Designing a minibinder against the putative HNH nuclease YajD

The target is the putative HNH nuclease YajD from Bacillota, possibly a single domain of it.

Target sequence: MNLYKTPKWIRKRIVILKRDEYMCRECKRYGKTTAATTVHHVIPVEKDLKLAFVNNNLLSLCASCHDAMHDRITNELTALGSLWVTRLGLSPHLEK

Starting binder: SNEDEEPLLSPELGERIQKAFERAPNKELESPEFKERLVEALKRGGLSEEEARDYVEQTIEHILRKRREQQ

Predicted starting complex, target first:
Amino acid sequence: MNLYKTPKWIRKRIVILKRDEYMCRECKRYGKTTAATTVHHVIPVEKDLKLAFVNNNLLSLCASCHDAMHDRITNELTALGSLWVTRLGLSPHLEK
Amino acid sequence: SNEDEEPLLSPELGERIQKAFERAPNKELESPEFKERLVEALKRGGLSEEEARDYVEQTIEHILRKRREQQ
């Protein structure tokens, strides 16, 4: 089943957008007001399914910032994506 | 999966909406006609009436607040 088509995800996405006041949280760090258009998993679902619906692992982003969080070709987190892991106090399971 | 994160809005609609908010003068942001136009665009993009209105109203409030702080 596609997680992103489920009612549970659709409801969670809106909860997170409201938590973040519909603002891109990365742009907010630099004082820029940019509307968010997606909710991003800081730790990818593929790395830890138990965090798929954890609020602290979910981040409202605009399209540009979302694209900057991982390399679509290698599927690895960028430096920017990795900084959010640290900033939110998240630990990938296998790195401990 | 290949569909790990599905955006609330398509990238094209999201860019159009963001540009509309950024370009609008304060009088336009405060007008009912502008709000209804954006609400309808968001509903066609998949949001419910309630979600679309909340998105537009919250975003307008933040933009107007930011502009006042820059005055």
């Amino acid at each position: 089943m596609n997680l992103y088509k489920t009612p549970k995800w659709i409801r969670k996405r809106i909860v997170i957008l409201k938590r973040d006041e519909y603002m891109c949280r990365e742009c907010k760090r630099y004082g820029k007001t940019t509307a968010a258009t997606t909710v991003h998993h800081v730790i990818p679902v593929e790395k830890d399914l138990k965090l798929a619906f954890v609020n602290n692992n979910l981040l409202s982003l605009c399209a540009s910032c979302h694209d900057a969080m991982h390399d679509r070709i290698t599927n690895e987190l960028t430096a920017l994506g990795s900084l959010w892991v640290t900033r939110l106090g998240l630990s990938p399971h296998l790195e401990k | 999966s290949n569909e790990d994160e599905e955006p609330l809005l398509s990238p094209e609609l999201g860019e159009r909406i963001q540009k509309a908010f950024e370009r609008a003068p304060n009088k336009e942001l405060e007008s009912p006609e502008f709000k209804e136009r954006l609400v309808e665009a968001l509903k066609r993009g998949g949001l419910s009436e309630e979600e679309a209105r909340d998105y537009v109203e919250q975003t307008i409030e933040h933009i107007l607040r930011k502009r006042r702080e820059q005055q």

All structures and binding effects described here come from computation, and none is an experimental result.

The first design makes the swap D4E in the binder's N-terminal loop, with no predicted change in binding. The side chain grows longer but stays acidic, and neither version can be placed reliably on the target. The starting binder remains the reference, meaning the best design so far, on which each swap is made.

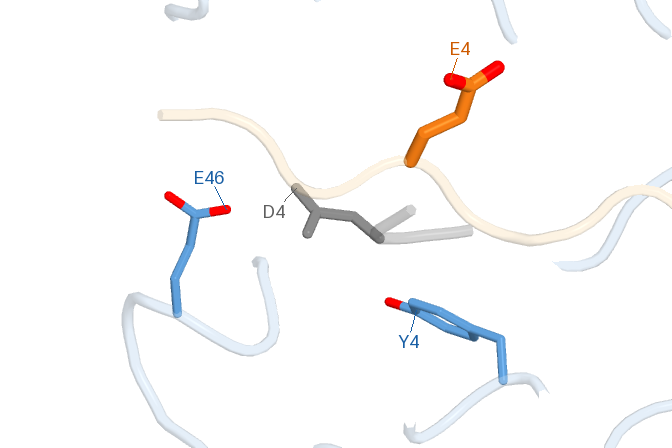
D4E near target Y4 and E46, with the old side chain gray, the new one orange and target residues blue. In every panel, a dashed line is a polar contact in that particular model; the description keeps to bonds found in a majority of the models.

With E51N, in the binder's fourth helix, the modelled interaction gets stronger. The binder now has a credible position, where N51 rests against target I14 and hydrogen bonds to target K18. A neutral residue may be easier to accommodate beside the nonpolar I14 than a charged one. This design becomes the reference.

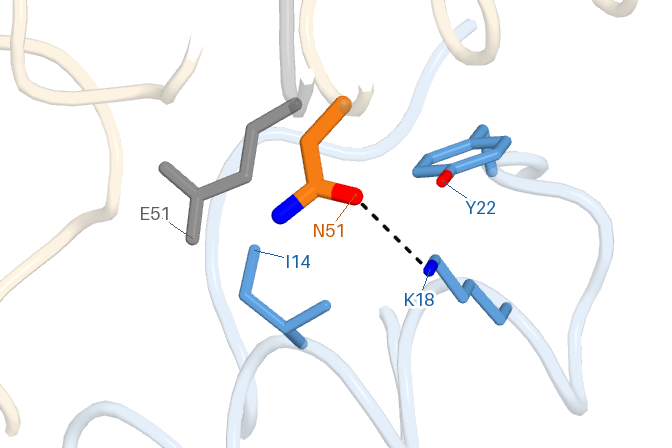
E51N with target I14, K18 and Y22.

Q58F, further along that helix, is predicted to bind worse. The glutamine lies against target Y22, whereas phenylalanine leaves the binder's placement uncertain. A rigid ring may fit here less well than a flexible polar chain.

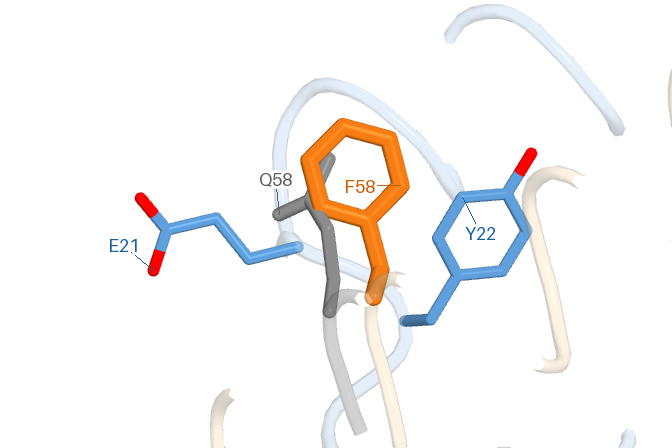
Q58F with target E21 and Y22.

The loop swap L47F is predicted to be tolerated, with no real gain. Leucine has no consistent partner, and phenylalanine only grazes target I14. Elsewhere, binder L9 gains contact with target T37, while binder E5 and E6 lose their contacts with target H40 and Y4, respectively. The reference keeps leucine.

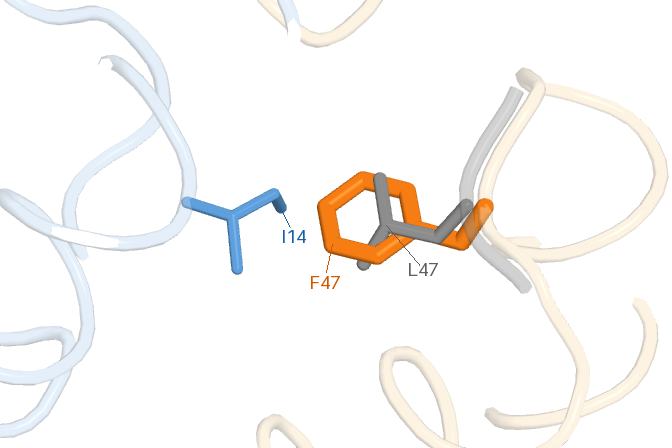
L47F with target I14.

Reversing a charge with E3K leaves predicted binding about level. The glutamate brushes target H66 and the lysine brushes target Y4, so neither is much engaged. Binder E5 picks up contact with target V39, but the reference stands.

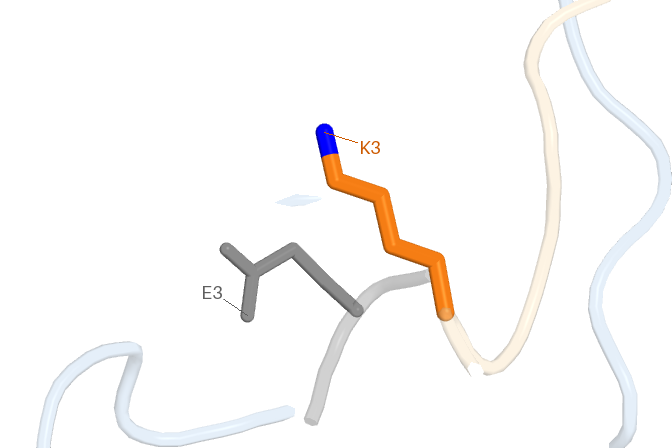
E3K, with the old binder overlaid on the new pose and no target residue near enough to draw.

Together, S1A and L47I bring a large predicted loss. In the reference, S1 only skims target E46 and N75, and L47 has no regular contact. The variant cannot be placed with confidence. Such sparse contacts do not explain the loss, and neither swap can be blamed individually.

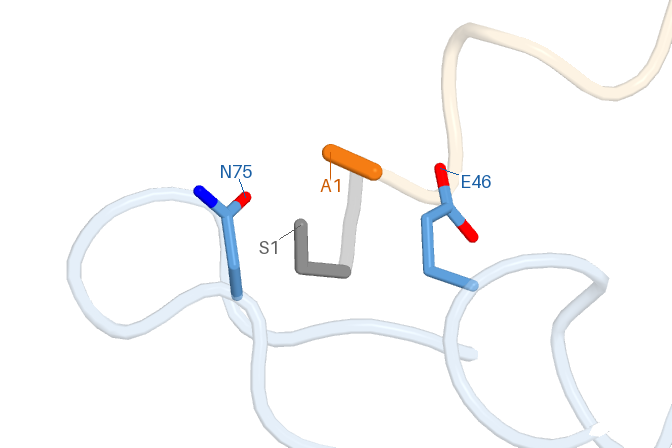
S1A near target E46 and N75, with the variant overlaid on the earlier pose.

L8M, in the N-terminal loop, is disfavored by the calculation. Leucine nestles against R13 and L17 of a target helix, while its backbone hydrogen bonds to that of target T37, in a strand. With methionine the binding position becomes doubtful. The branched leucine may anchor this stretch better than a more flexible chain.

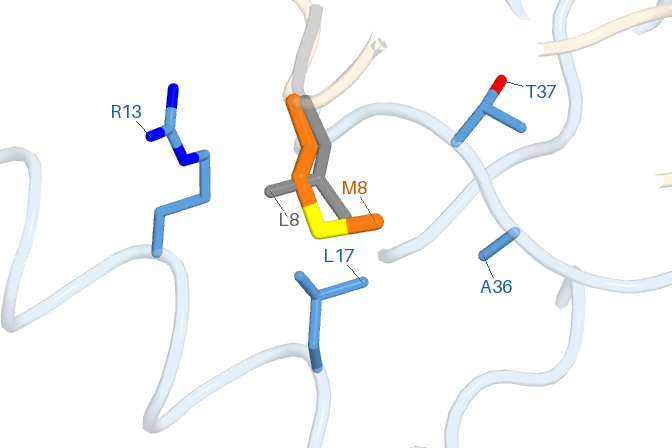
L8M with target R13, L17, A36 and T37.

H62W, in the fourth helix, is predicted to be very damaging. Histidine sits against the target loop residues E21 and M23, and tryptophan yields no dependable arrangement of the complex. The larger ring system probably needs more room than this site offers.

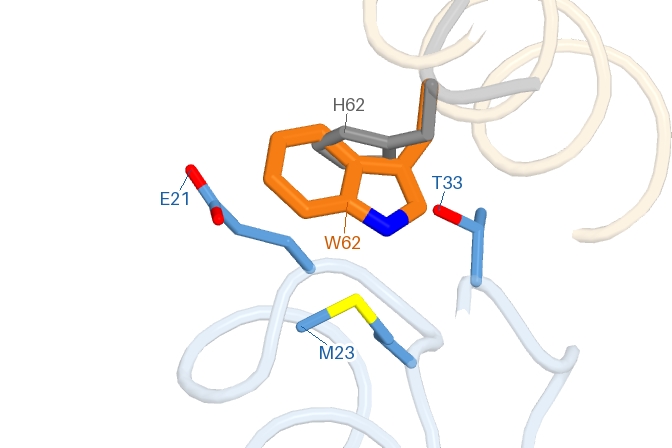
H62W with target E21, M23 and T33.

The pair D4Y and H62N is predicted to bind better. Binder D4 has only a glancing contact with target Y4, but the new tyrosine lies against target H70 and R72 and hydrogen bonds to target N75. N62 keeps the contact with target M23 and adds a hydrogen bond to the backbone of target E21. Binder Q58 and K66 also reach target E21 and T33, respectively, while binder T59 leaves M23. Either swap could account for the gain, and both enter the reference.

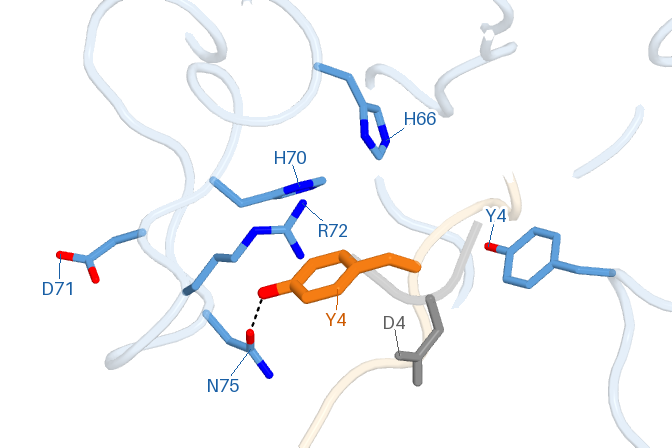
D4Y with target Y4, H66, H70, D71, R72 and N75.

N51I gives a large predicted gain. Both residues touch target I14, and asparagine's earlier hydrogen bond to target K18 is already absent from the reference. Isoleucine presumably offers I14 a better hydrophobic partner, and it also suits a helix better than asparagine does. A salt bridge appears between binder R65 and target E21 as well. I51 is carried forward.

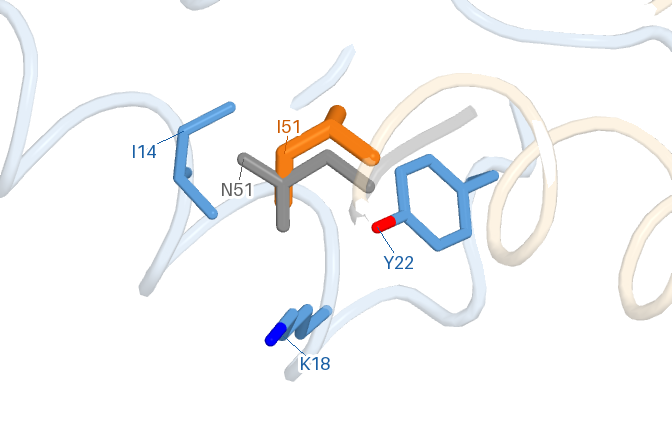
N51I with target I14, K18 and Y22.

The modelled interaction gets weaker with Q58Y. Tyrosine touches target E21 and Y22 just as glutamine does, but binder R65 loses its salt bridge to E21 and binder D54 its hydrogen bond to Y22. New links from D54 to target K18 and from binder E5 to target H40 do not make up for this. Like phenylalanine, the ring may be too bulky for its surroundings.

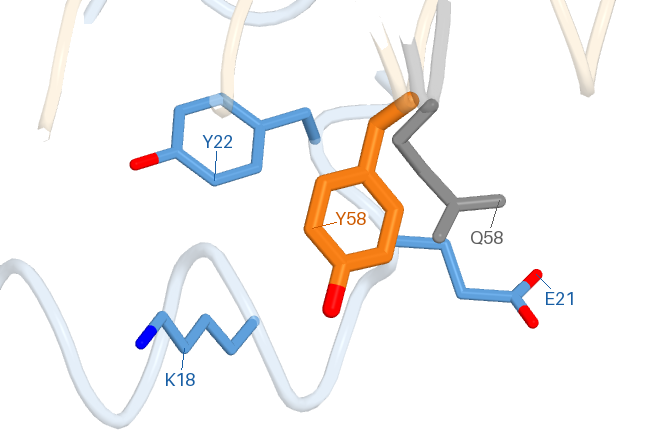
Q58Y with target K18, E21 and Y22.

The binder swap Y4H makes little predicted difference. Histidine gives up the contacts with target R72 and N75, but stays against target H70 and hydrogen bonds to it. One set of interactions seems to substitute for the other, and the reference retains tyrosine.

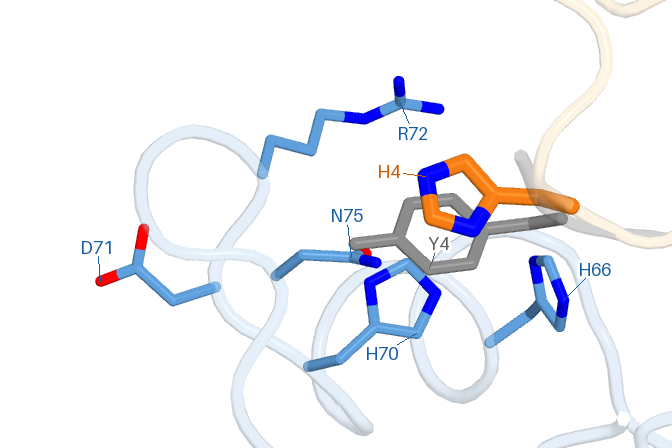
Y4H with target H66, H70, D71, R72 and N75.

D54N, in the fourth helix, is strongly disfavored by the calculation. Asparagine still touches target Y22 but lacks the aspartate's hydrogen bond to it. The two side chains are nearly the same size, so the likely cause is the missing carboxylate, a good acceptor for a tyrosine hydroxyl.

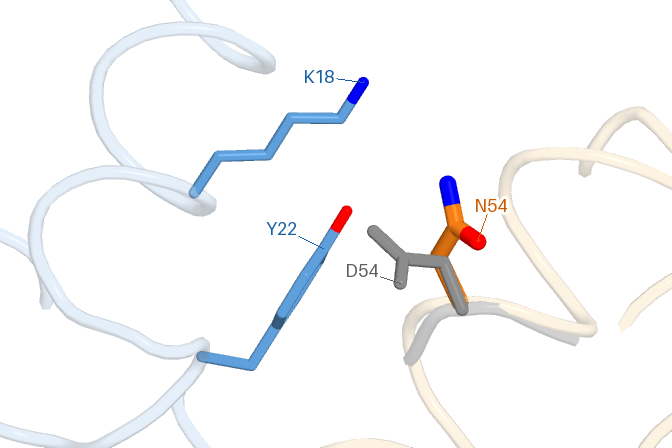
D54N with target K18 and Y22.

Combining Y4D and P7A in the binder leaves the modelled interaction about as strong as before. Aspartate loses the tyrosine's contacts with target H70, R72 and N75. Proline only skims target R13, T37 and T38, whereas the alanine backbone hydrogen bonds to R13. Binder E6 also takes over from E5 along target V39 and H40. The tyrosine thus appears dispensable when P7A is present, perhaps because the loop rearranges. Neither swap is kept.

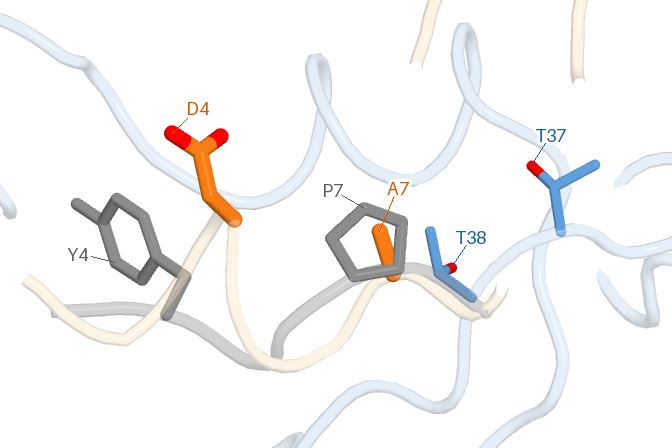
The Y4D and P7A design near target T37 and T38, with the old binder overlaid on the new pose.

For N62T the predicted loss is large. Threonine keeps the contact with target M23 but makes no hydrogen bond to the backbone of target E21, probably because it has a shorter reach than the asparagine amide. Other contacts go too: binder Y4 with target N75, binder L8 against target T37, and binder Q58 with target E21.

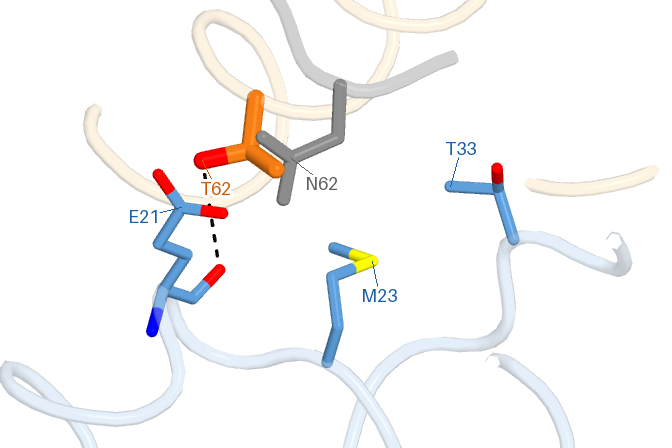
N62T with target E21, M23 and T33.

Y55R, also in the fourth helix, is predicted to bind far worse. Arginine preserves the contact with target Y22 and the hydrogen bond to the backbone of target A36, but loses the contact with target A35. The N-terminal loop's contacts shift, and binder K66 leaves target T33. The hydrogen bond alone seems insufficient, which suggests that the ring's broad surface matters.

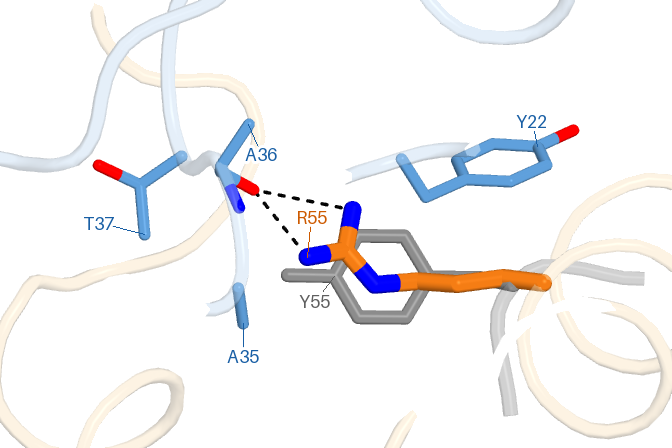
Y55R with target Y22, A35, A36 and T37.

E3Y is about neutral in the calculation. It removes a negative charge near target E46 and sets a ring against target Y4. Binder E5 gains a hydrogen bond to target H40, while binder Y4 loses its bond to target N75. These effects may cancel, and the reference is unchanged.

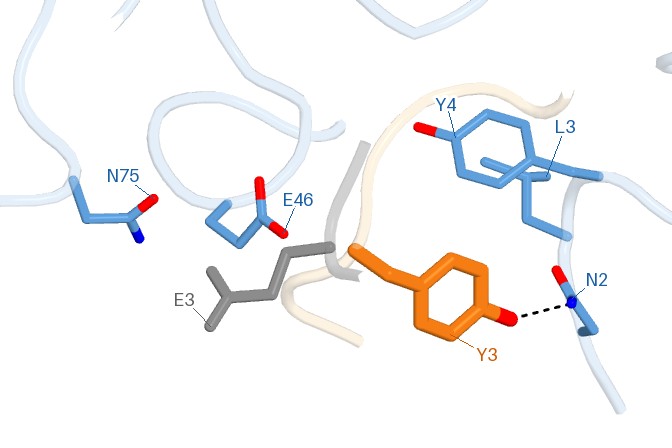
E3Y with target N2, L3, Y4, E46 and N75.

The best design overall carries D4Y, E51I and H62N. It is predicted to bind far better than the starting binder, and its interface is modelled with confidence.

Final binder: SNEYEEPLLSPELGERIQKAFERAPNKELESPEFKERLVEALKRGGLSEEIARDYVEQTIENILRKRREQQ

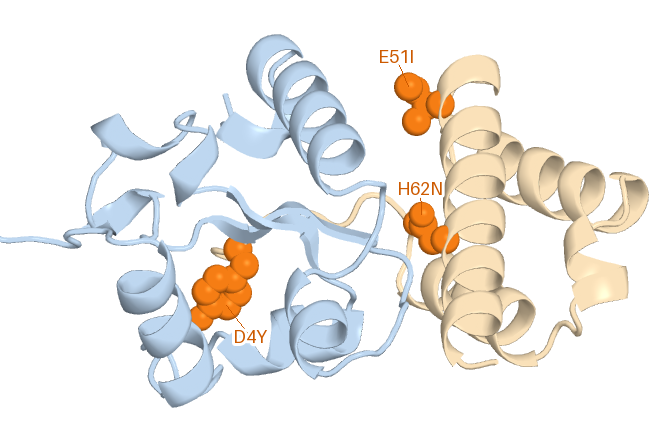
The final complex, with the target pale blue, the binder pale orange and side chains that differ from the start as orange spheres.

Against this target, the predictions favor a helix with closely matched side chains along one face. These are a hydrophobic isoleucine at 51 for target I14, an aspartate at 54 to hydrogen bond with target Y22, and a tyrosine at 55 against target Y22, A35 and A36. They continue with a slender glutamine at 58 and an asparagine at 62 that reaches the backbone of target E21. Binder R65 and K66 extend this face to target E21 and to G31 and T33, though neither was swapped.

In the binder's N-terminal loop, the calculation favors leucine at 8, beside target L17 and T37. Binder E5, also never swapped, reaches target V39, H40, H41 and H66. Position 3 is permissive, and position 4 takes tyrosine or histidine about equally well. The predictions argue against methionine at 8, asparagine at 54, arginine at 55, aromatic rings at 58, tryptophan or threonine at 62, and the combination of S1A with L47I.